The target is a PaaI family thioesterase from Eubacteriales.

Target sequence: MKLVTEEDFRAYAKSNPFMEYNHISIVSVSPDHCVVKVELAPESKNRNGYAHGGLLYAMADCVAGIVSRTDGADYVTQSAHMNFLHNVQSGTLYAAAETVRRGHKLAIFHVTVTDEKGDLLIDGVVDMFRITP

Starting nanobody binder, numbered sequentially along the chain: QVQLQESGGGLVQAGGSLRLSCAASERFSRIFFMGWFRQAPGREREFLAQIQLIEGKKYYAESVKDRTTISRDNAKNTVYLEMNNLNADDTGIYFCAALGFVRRSTSEDYYYWGQGTQVTVSS

Structure prediction before any mutation:
């Protein structure tokens, strides 16, 4: 199914089992831009009470996946690099992605994860591979 | 690149009010915070208020919280600062600032600054 409107992307996200399981929801989406959020729950945290690094990674991957598809094509994650800079024990986290470059098969996105104060938890890059002609 | 344009500064009588505007070149969905700072001569830049644009949370410095309101107009990509009961200590340059969602980890402050607008409070 081709994703074109904001409504299409919200329906896509709501139908995504991994996003639903981790409570990852779209805040905004537009061409080459997307913000998702997670309200931290006890299940979101590591044994020290901080947001789980895997969840932070998942937020960054999901938001890049959504942004990549705003050109009408479909993608899979090829590679990613994340710097984990800061962590928190509570509150709402936001992940955002913006396009660095779209080639024919490879699209590169800059991703961040921030807390409610705007402090960076993740600064990273995700490479998405186009799987549709 | 976010560009910010402040307006509404000038001369104000003590006990009066100010209303400043800051128009952003980007849609609010791409901006995490917009806010206001001021700088009096010989003093450090002082935080006044900010608004988280995606969900509307507002934050105020304690020193001005009881007389200050930050608000927004999404259609105009504009944030407003209203401050009442002005006194001479409120004289200074008022700066609009914005923090984008996607930015590099080397920044610890607001990412973009306006040029500032002068507010002078006369007795």
């Amino acid at each position: 199914m081709k994703l074109v409107t904001e409504e299409d992307f919200r329906a896509y996200a709501k139908s995504n089992p991994f996003m639903e399981y981790n409570h990852i929801s779209i805040v905004s989406v537009s061409p080459d831009h997307c913000v998702v959020k997670v309200e931290l729950a006890p299940e979101s945290k590591n044994r020290n009470g901080y947001a789980h690094g895997g969840l932070l990674y998942a937020m960054a991957d999901c938001v890049a996946g959504i942004v990549s598809r705003t050109d009408g094509a479909d993608y899979v994650t090829q590679s990613a690099h994340m710097n984990f800079l800061h962590n928190v024990q509570s509150g709402t986290l936001y992940a955002a992605a913006e396009t660095v470059r779209r080639g024919h098969k490879l699209a590169i996105f800059h991703v961040t994860v921030t807390d409610e104060k705007g402090d960076l938890l993740i600064d990273g890059v995700v490479d998405m591979f186009r799987i549709t002609p | 690149q976010v560009q910010l344009q402040e307006s509404g500064g000038g001369l104000v009588q003590a006990g009066g009010s100010l209303r400043l505007s800051c128009a952003a070149s980007e849609r609010f969905s791409r901006i995490f915070f917009m806010g206001w700072f001021r700088q009096a001569p010989g003093r450090e830049r002082e935080f006044l208020a900010q608004i988280q644009l995606i969900e509307g949370k507002k934050y105020y410095a304690e020193s001005v919280k009881d007389r200050t309101t930050i608000s927004r107009d999404n259609a105009k990509n504009t944030v407003y600062l209203e401050m009442n009961n002005l006194n001479a200590d409120d004289t200074g340059i008022y700066f609009c600032a914005a923090l984008g969602f996607v930015r590099r980890s080397t920044s610890e402050d607001y990412y973009y600054w306006g040029q500032g607008t002068q507010v002078t409070v006369s007795s």

All structures here are computer models, and every binding outcome is a prediction drawn from them, not a measurement.

What does R103→H do in the binder's CDR3 loop? Predicted affinity falls sharply. The arginine hydrogen-bonds to the backbone of target G118 and rests against target L120, whereas the histidine mutant cannot be placed reliably. Histidine may lack the necessary reach. The starting design remains the incumbent, the best so far.

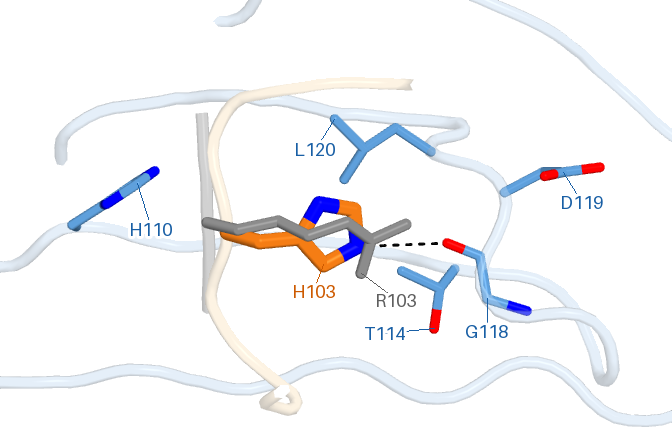
R103→H near target H110, G118 and L120, with the old side chain gray, the new one orange and target residues blue. Only one of the repeated predictions is pictured each time, with dashes for its possible hydrogen bonds; the discussion ignores those that don't recur across predictions.

How does G56→D in CDR2 fare? It is predicted to improve binding and becomes the incumbent. Neither glycine nor aspartate makes lasting contact with the target, so the contacts leave the gain unexplained.

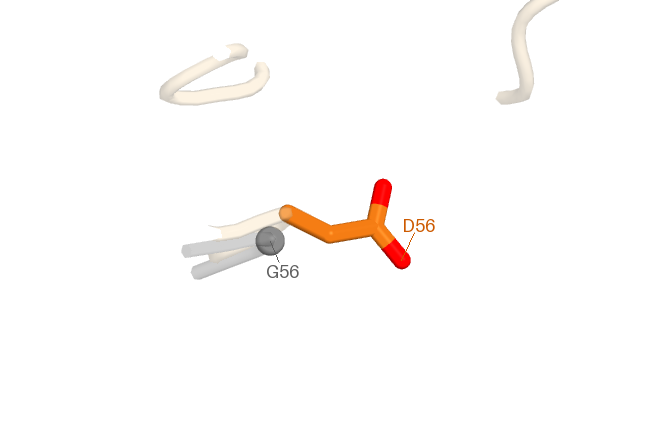
G56→D, with no target residue close enough to draw.

What follows from L99→Y in CDR3? The replacement is predicted to be severely damaging and is dropped. Leucine lies against target G118, but the mutant has no dependable binding position. A tyrosine ring may be too bulky so near the target's backbone.

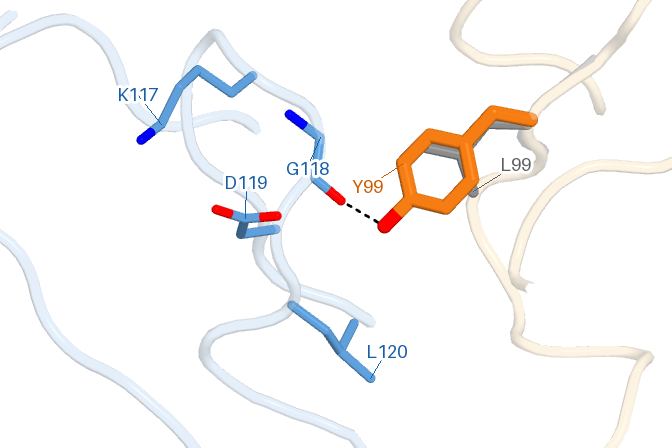
L99→Y near target K117, G118 and L120.

What about S29→V in CDR1? Predicted affinity rises, making this the incumbent. Serine only grazes target S28, H33 and V35, while valine settles against H33. Binder R30 also trades its contact with target H33 for a hydrogen bond to the backbone of target D32, so the gain may not come from valine's contact itself.

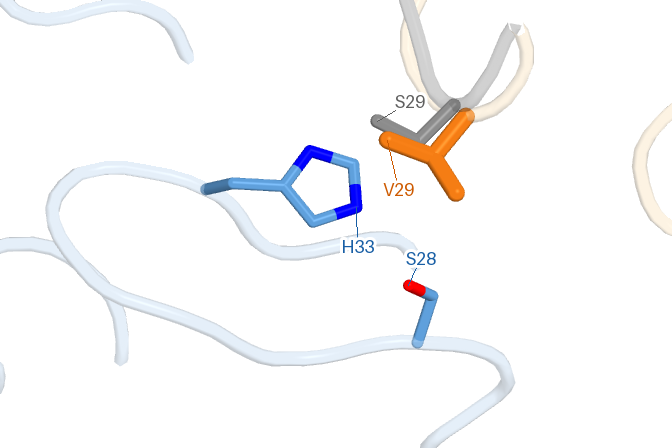
S29→V near target S28 and H33.

How does CDR3 respond to F101→N? The replacement is predicted to impair binding greatly and is discarded. Asparagine keeps the backbone hydrogen bond to target T112 but loses phenylalanine's contacts with target V35, Y94 and A96. Binder R30, L99 and R103 lose contacts too. A small polar amide probably suits this hydrophobic patch poorly.

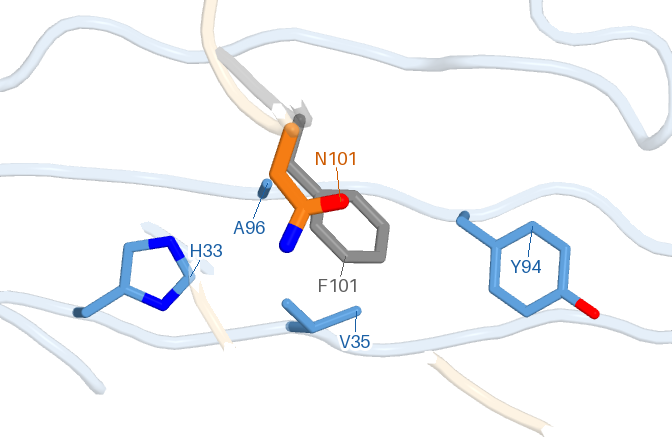
F101→N near target V35, Y94 and A96.

What happens with R30→Y in CDR1? Predicted affinity hardly moves, and the incumbent stays. The hydrogen bond to the backbone of target D32 disappears, and tyrosine merely brushes target H33 and E98. That bond appears dispensable.

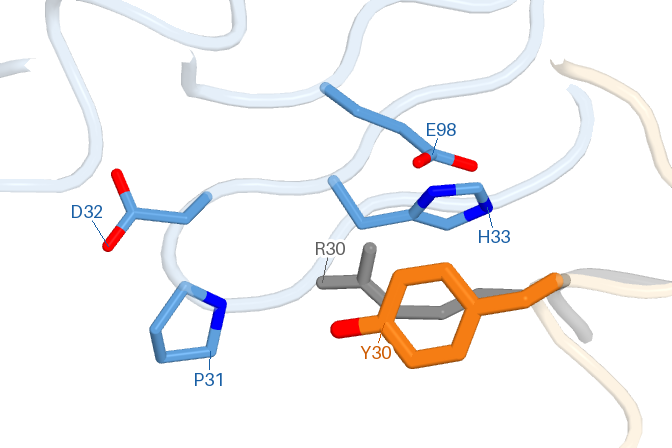
R30→Y near target D32, H33 and E98.

What is the effect of E55→L in CDR2? It is predicted to diminish binding drastically and is rejected. Glutamate forms a salt bridge with target K37 and hydrogen-bonds to target Y94. Leucine's hydrocarbon side chain can do neither, which may be why the mutant yields no trustworthy complex.

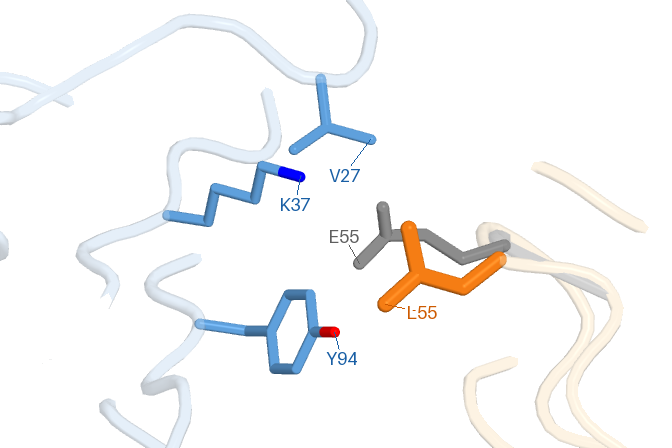
E55→L, laid onto the earlier design's pose, near target V27, K37 and Y94.

Where does G100→R in CDR3 lead? It is predicted to boost binding and is carried forward. Glycine has no stable contact, whereas arginine forms a salt bridge with target E98. The new charge pair plausibly outweighs the accompanying approach of binder E26 to that same acidic residue.

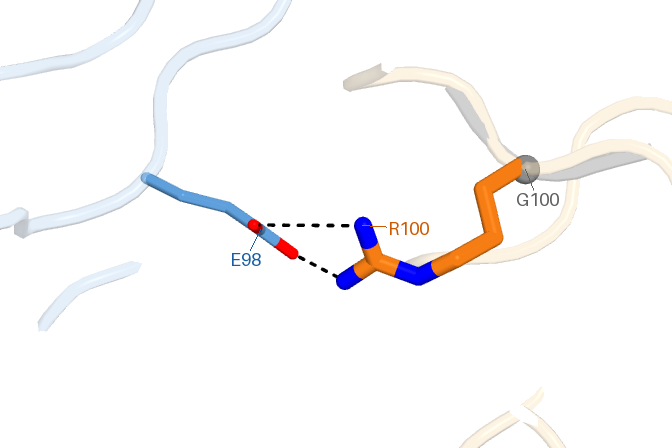
G100→R near target E98.

What does the reversal V29→S do in CDR1? Predicted affinity is about level, so the incumbent keeps valine. Serine again only skims the target, while binder R30 regains contact with target H33. Valine's earlier advantage seems to depend on the surrounding sequence.

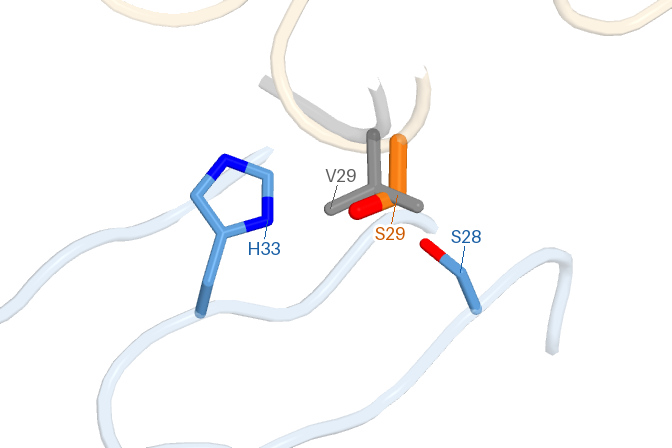
V29→S near target S28 and H33.

How does R103→V fare in CDR3? Predicted affinity falls, and arginine stays. Valine preserves the backbone hydrogen bond to target H110 and the contact with target L120, but loses the hydrogen bonds to target T114 and G118. Hydrophobic contact alone seems an incomplete substitute.

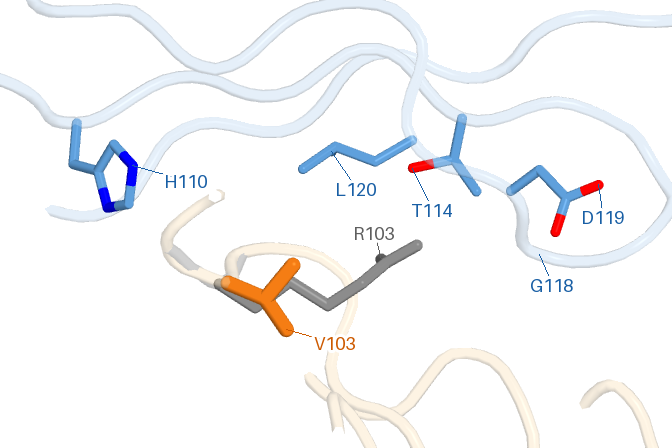
R103→V near target H110, T114, G118 and L120.

What comes of combining F28→L and V29→S in CDR1 with F101→L and Y110→P in CDR3? The set is predicted to be advantageous and becomes the incumbent. Binder positions 28 and 110 have no persistent target contact before or after, and serine 29 loosens the contact with target H33. Leucine 101 keeps the contact with target A96 and the backbone bond to target T112 but gives up target V35 and Y94, which binder I54 now touches. The smaller side chain may let CDR2 settle closer, though no single replacement can be credited.

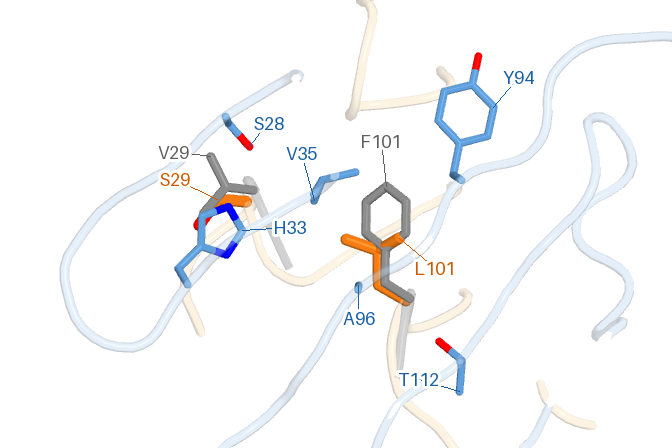
F101→L and V29→S near target H33, V35, Y94, A96 and T112.

What does F32→V do in CDR1? The replacement is predicted to be highly damaging and is not kept. Phenylalanine lies across target Y94, T114 and G118, while valine holds none of them. Binder I54 and E55 also lose some packing, suggesting that the large side chain helps seat CDR2.

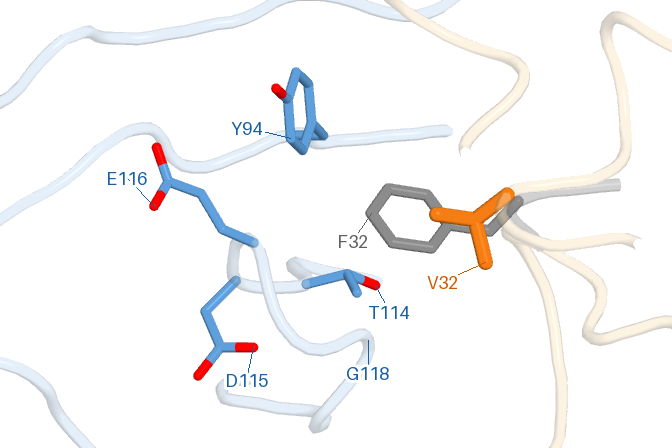
F32→V near target Y94, T114 and G118.

And S29→T in CDR1? It is predicted to be tolerated without benefit, so serine remains. Both residues touch target H33 only lightly, and a new salt bridge between binder R30 and target E98 brings no evident gain.

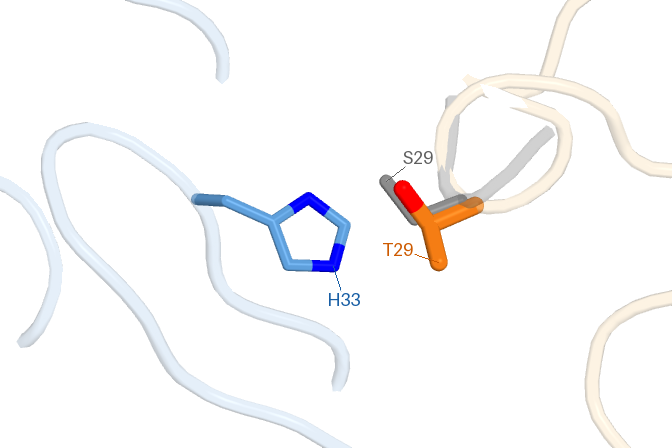
S29→T near target H33.

What results from R103→K in CDR3? It is predicted to impair binding, and the incumbent stands. Lysine retains the positive charge and the contact with target L120 but loses the hydrogen bonds to target H110 and G118. Together with the histidine and valine mutants, this suggests that arginine's long reach and branched hydrogen-bonding tip matter beyond its charge.

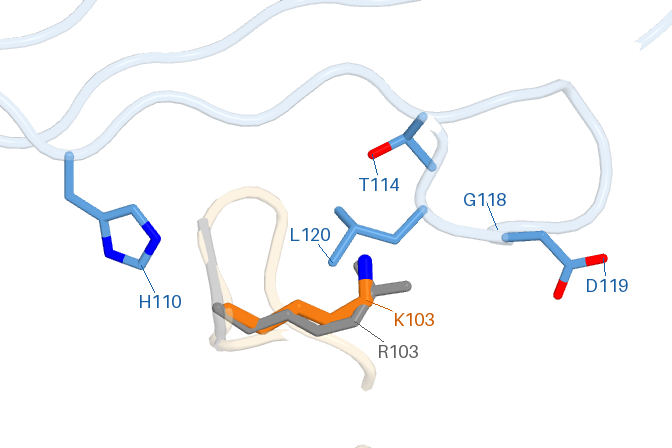
R103→K near target H110, G118 and L120.

How does CDR2 take I54→V? Predicted affinity is essentially unchanged, and isoleucine is retained. The shorter valine still meets target V27 and Y94 but no longer reaches target V35, a contact that seems optional.

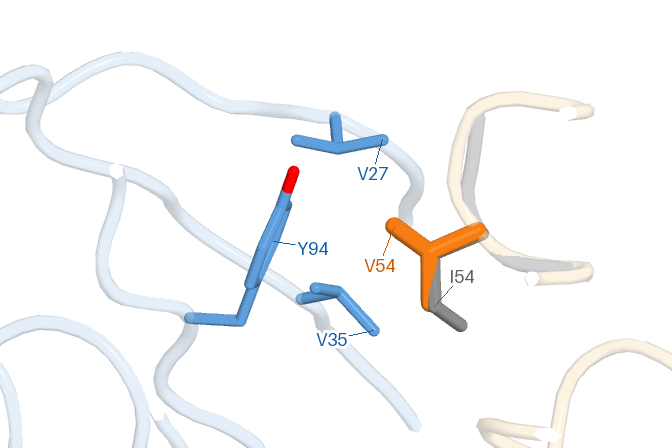
I54→V near target V27, V35 and Y94.

What happens when F32→M in CDR1 joins L101→R, R103→V and S105→A in CDR3? Predicted affinity falls steeply, and the set is dropped. Methionine keeps phenylalanine's contacts. Arginine 101 leaves target A96 and T112 for target S28, H33 and V35. Valine 103 bonds to target T112 through its backbone but loses target H110, G118 and L120. Alanine 105 gives up target L85 and the side-chain hydrogen bond to target D123. CDR3 appears to shift, but blame cannot be divided, although R103→V was already unfavorable alone.

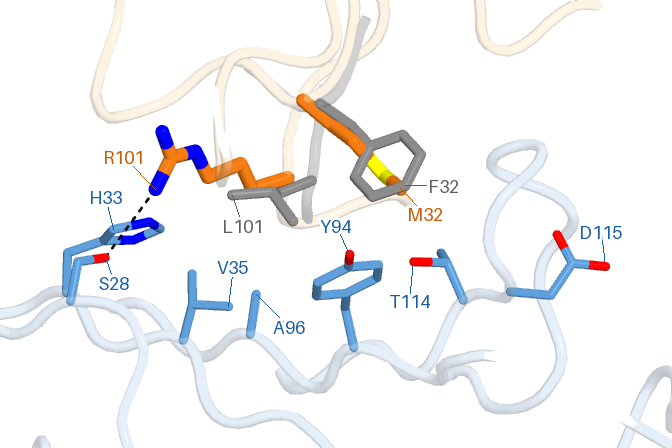
F32→M and L101→R near target H33, V35, Y94, A96 and T114.

What is the effect of F33→E in CDR1? It is predicted to diminish binding greatly and is rejected. Phenylalanine rests against target K117, but glutamate forms no lasting contact despite its complementary charge. Binder F32, I54 and E55 lose contacts as well, so the ring may both cover the lysine's hydrocarbon stem and support neighboring loops.

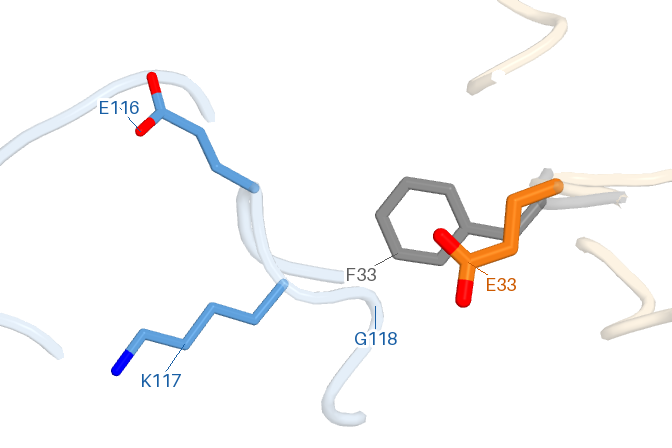
F33→E near target E116, K117 and G118.

How does E55→Y fare in CDR2? Predicted affinity falls heavily, and glutamate stays. The mutant has no reliable placement on the target. Tyrosine can hydrogen-bond but, like leucine, cannot replace the salt bridge to target K37, which points to a need for negative charge here.

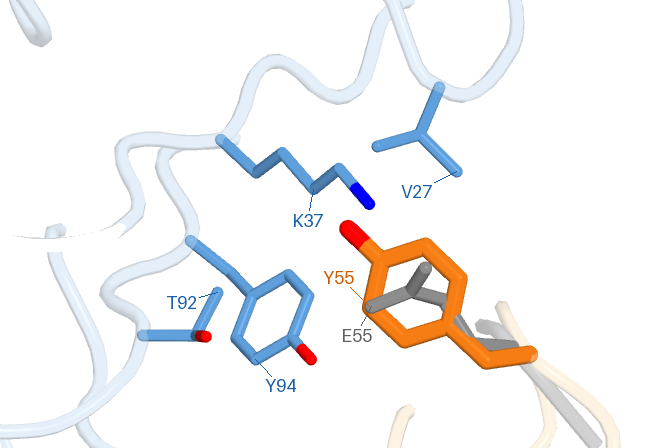
E55→Y, laid onto the earlier design's pose, near target K37, T92 and Y94.

The best design overall carries F28→L, G56→D, G100→R, F101→L and Y110→P, with position 29 back at serine. It is predicted to bind far better than the starting nanobody, and its interface is modelled with confidence.

Final sequence: QVQLQESGGGLVQAGGSLRLSCAASERLSRIFFMGWFRQAPGREREFLAQIQLIEDKKYYAESVKDRTTISRDNAKNTVYLEMNNLNADDTGIYFCAALRLVRRSTSEDPYYWGQGTQVTVSS

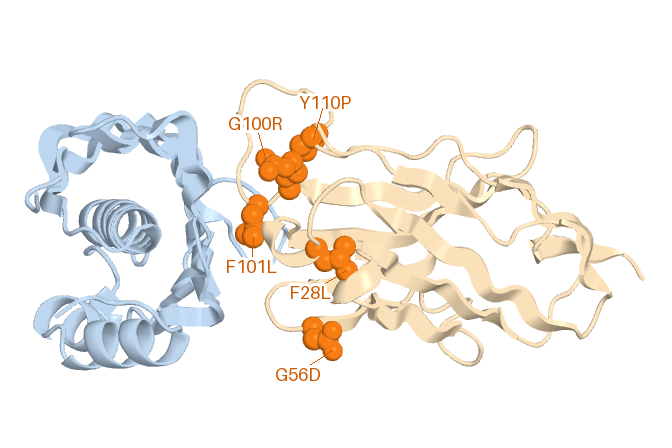
The final complex, with the target pale blue, the binder pale orange and side chains that differ from the start as orange spheres.

The predictions favor a binder that covers the target's strands around Y94 and A96 and the loop around G118 with nonpolar side chains. That means large hydrophobic residues at binder 32 and 33, leucine at 99, leucine or phenylalanine at 101, and isoleucine or valine at 54. They also favor well-placed charges: glutamate at binder 55 for target K37 and Y94, arginine at 100 for target E98, and arginine at 103 for the backbone of target G118. Binder Q52, K57, V102, R104 and S105 complete the modelled interface but are never tested individually. Aspartate at binder 56 helps for unclear reasons, while 29 and 30 accept some variety. The predictions argue against a small residue at binder 32, an acid at 33, a bulky ring at 99, a polar residue at 101, losing the charge at 55 or replacing arginine 103.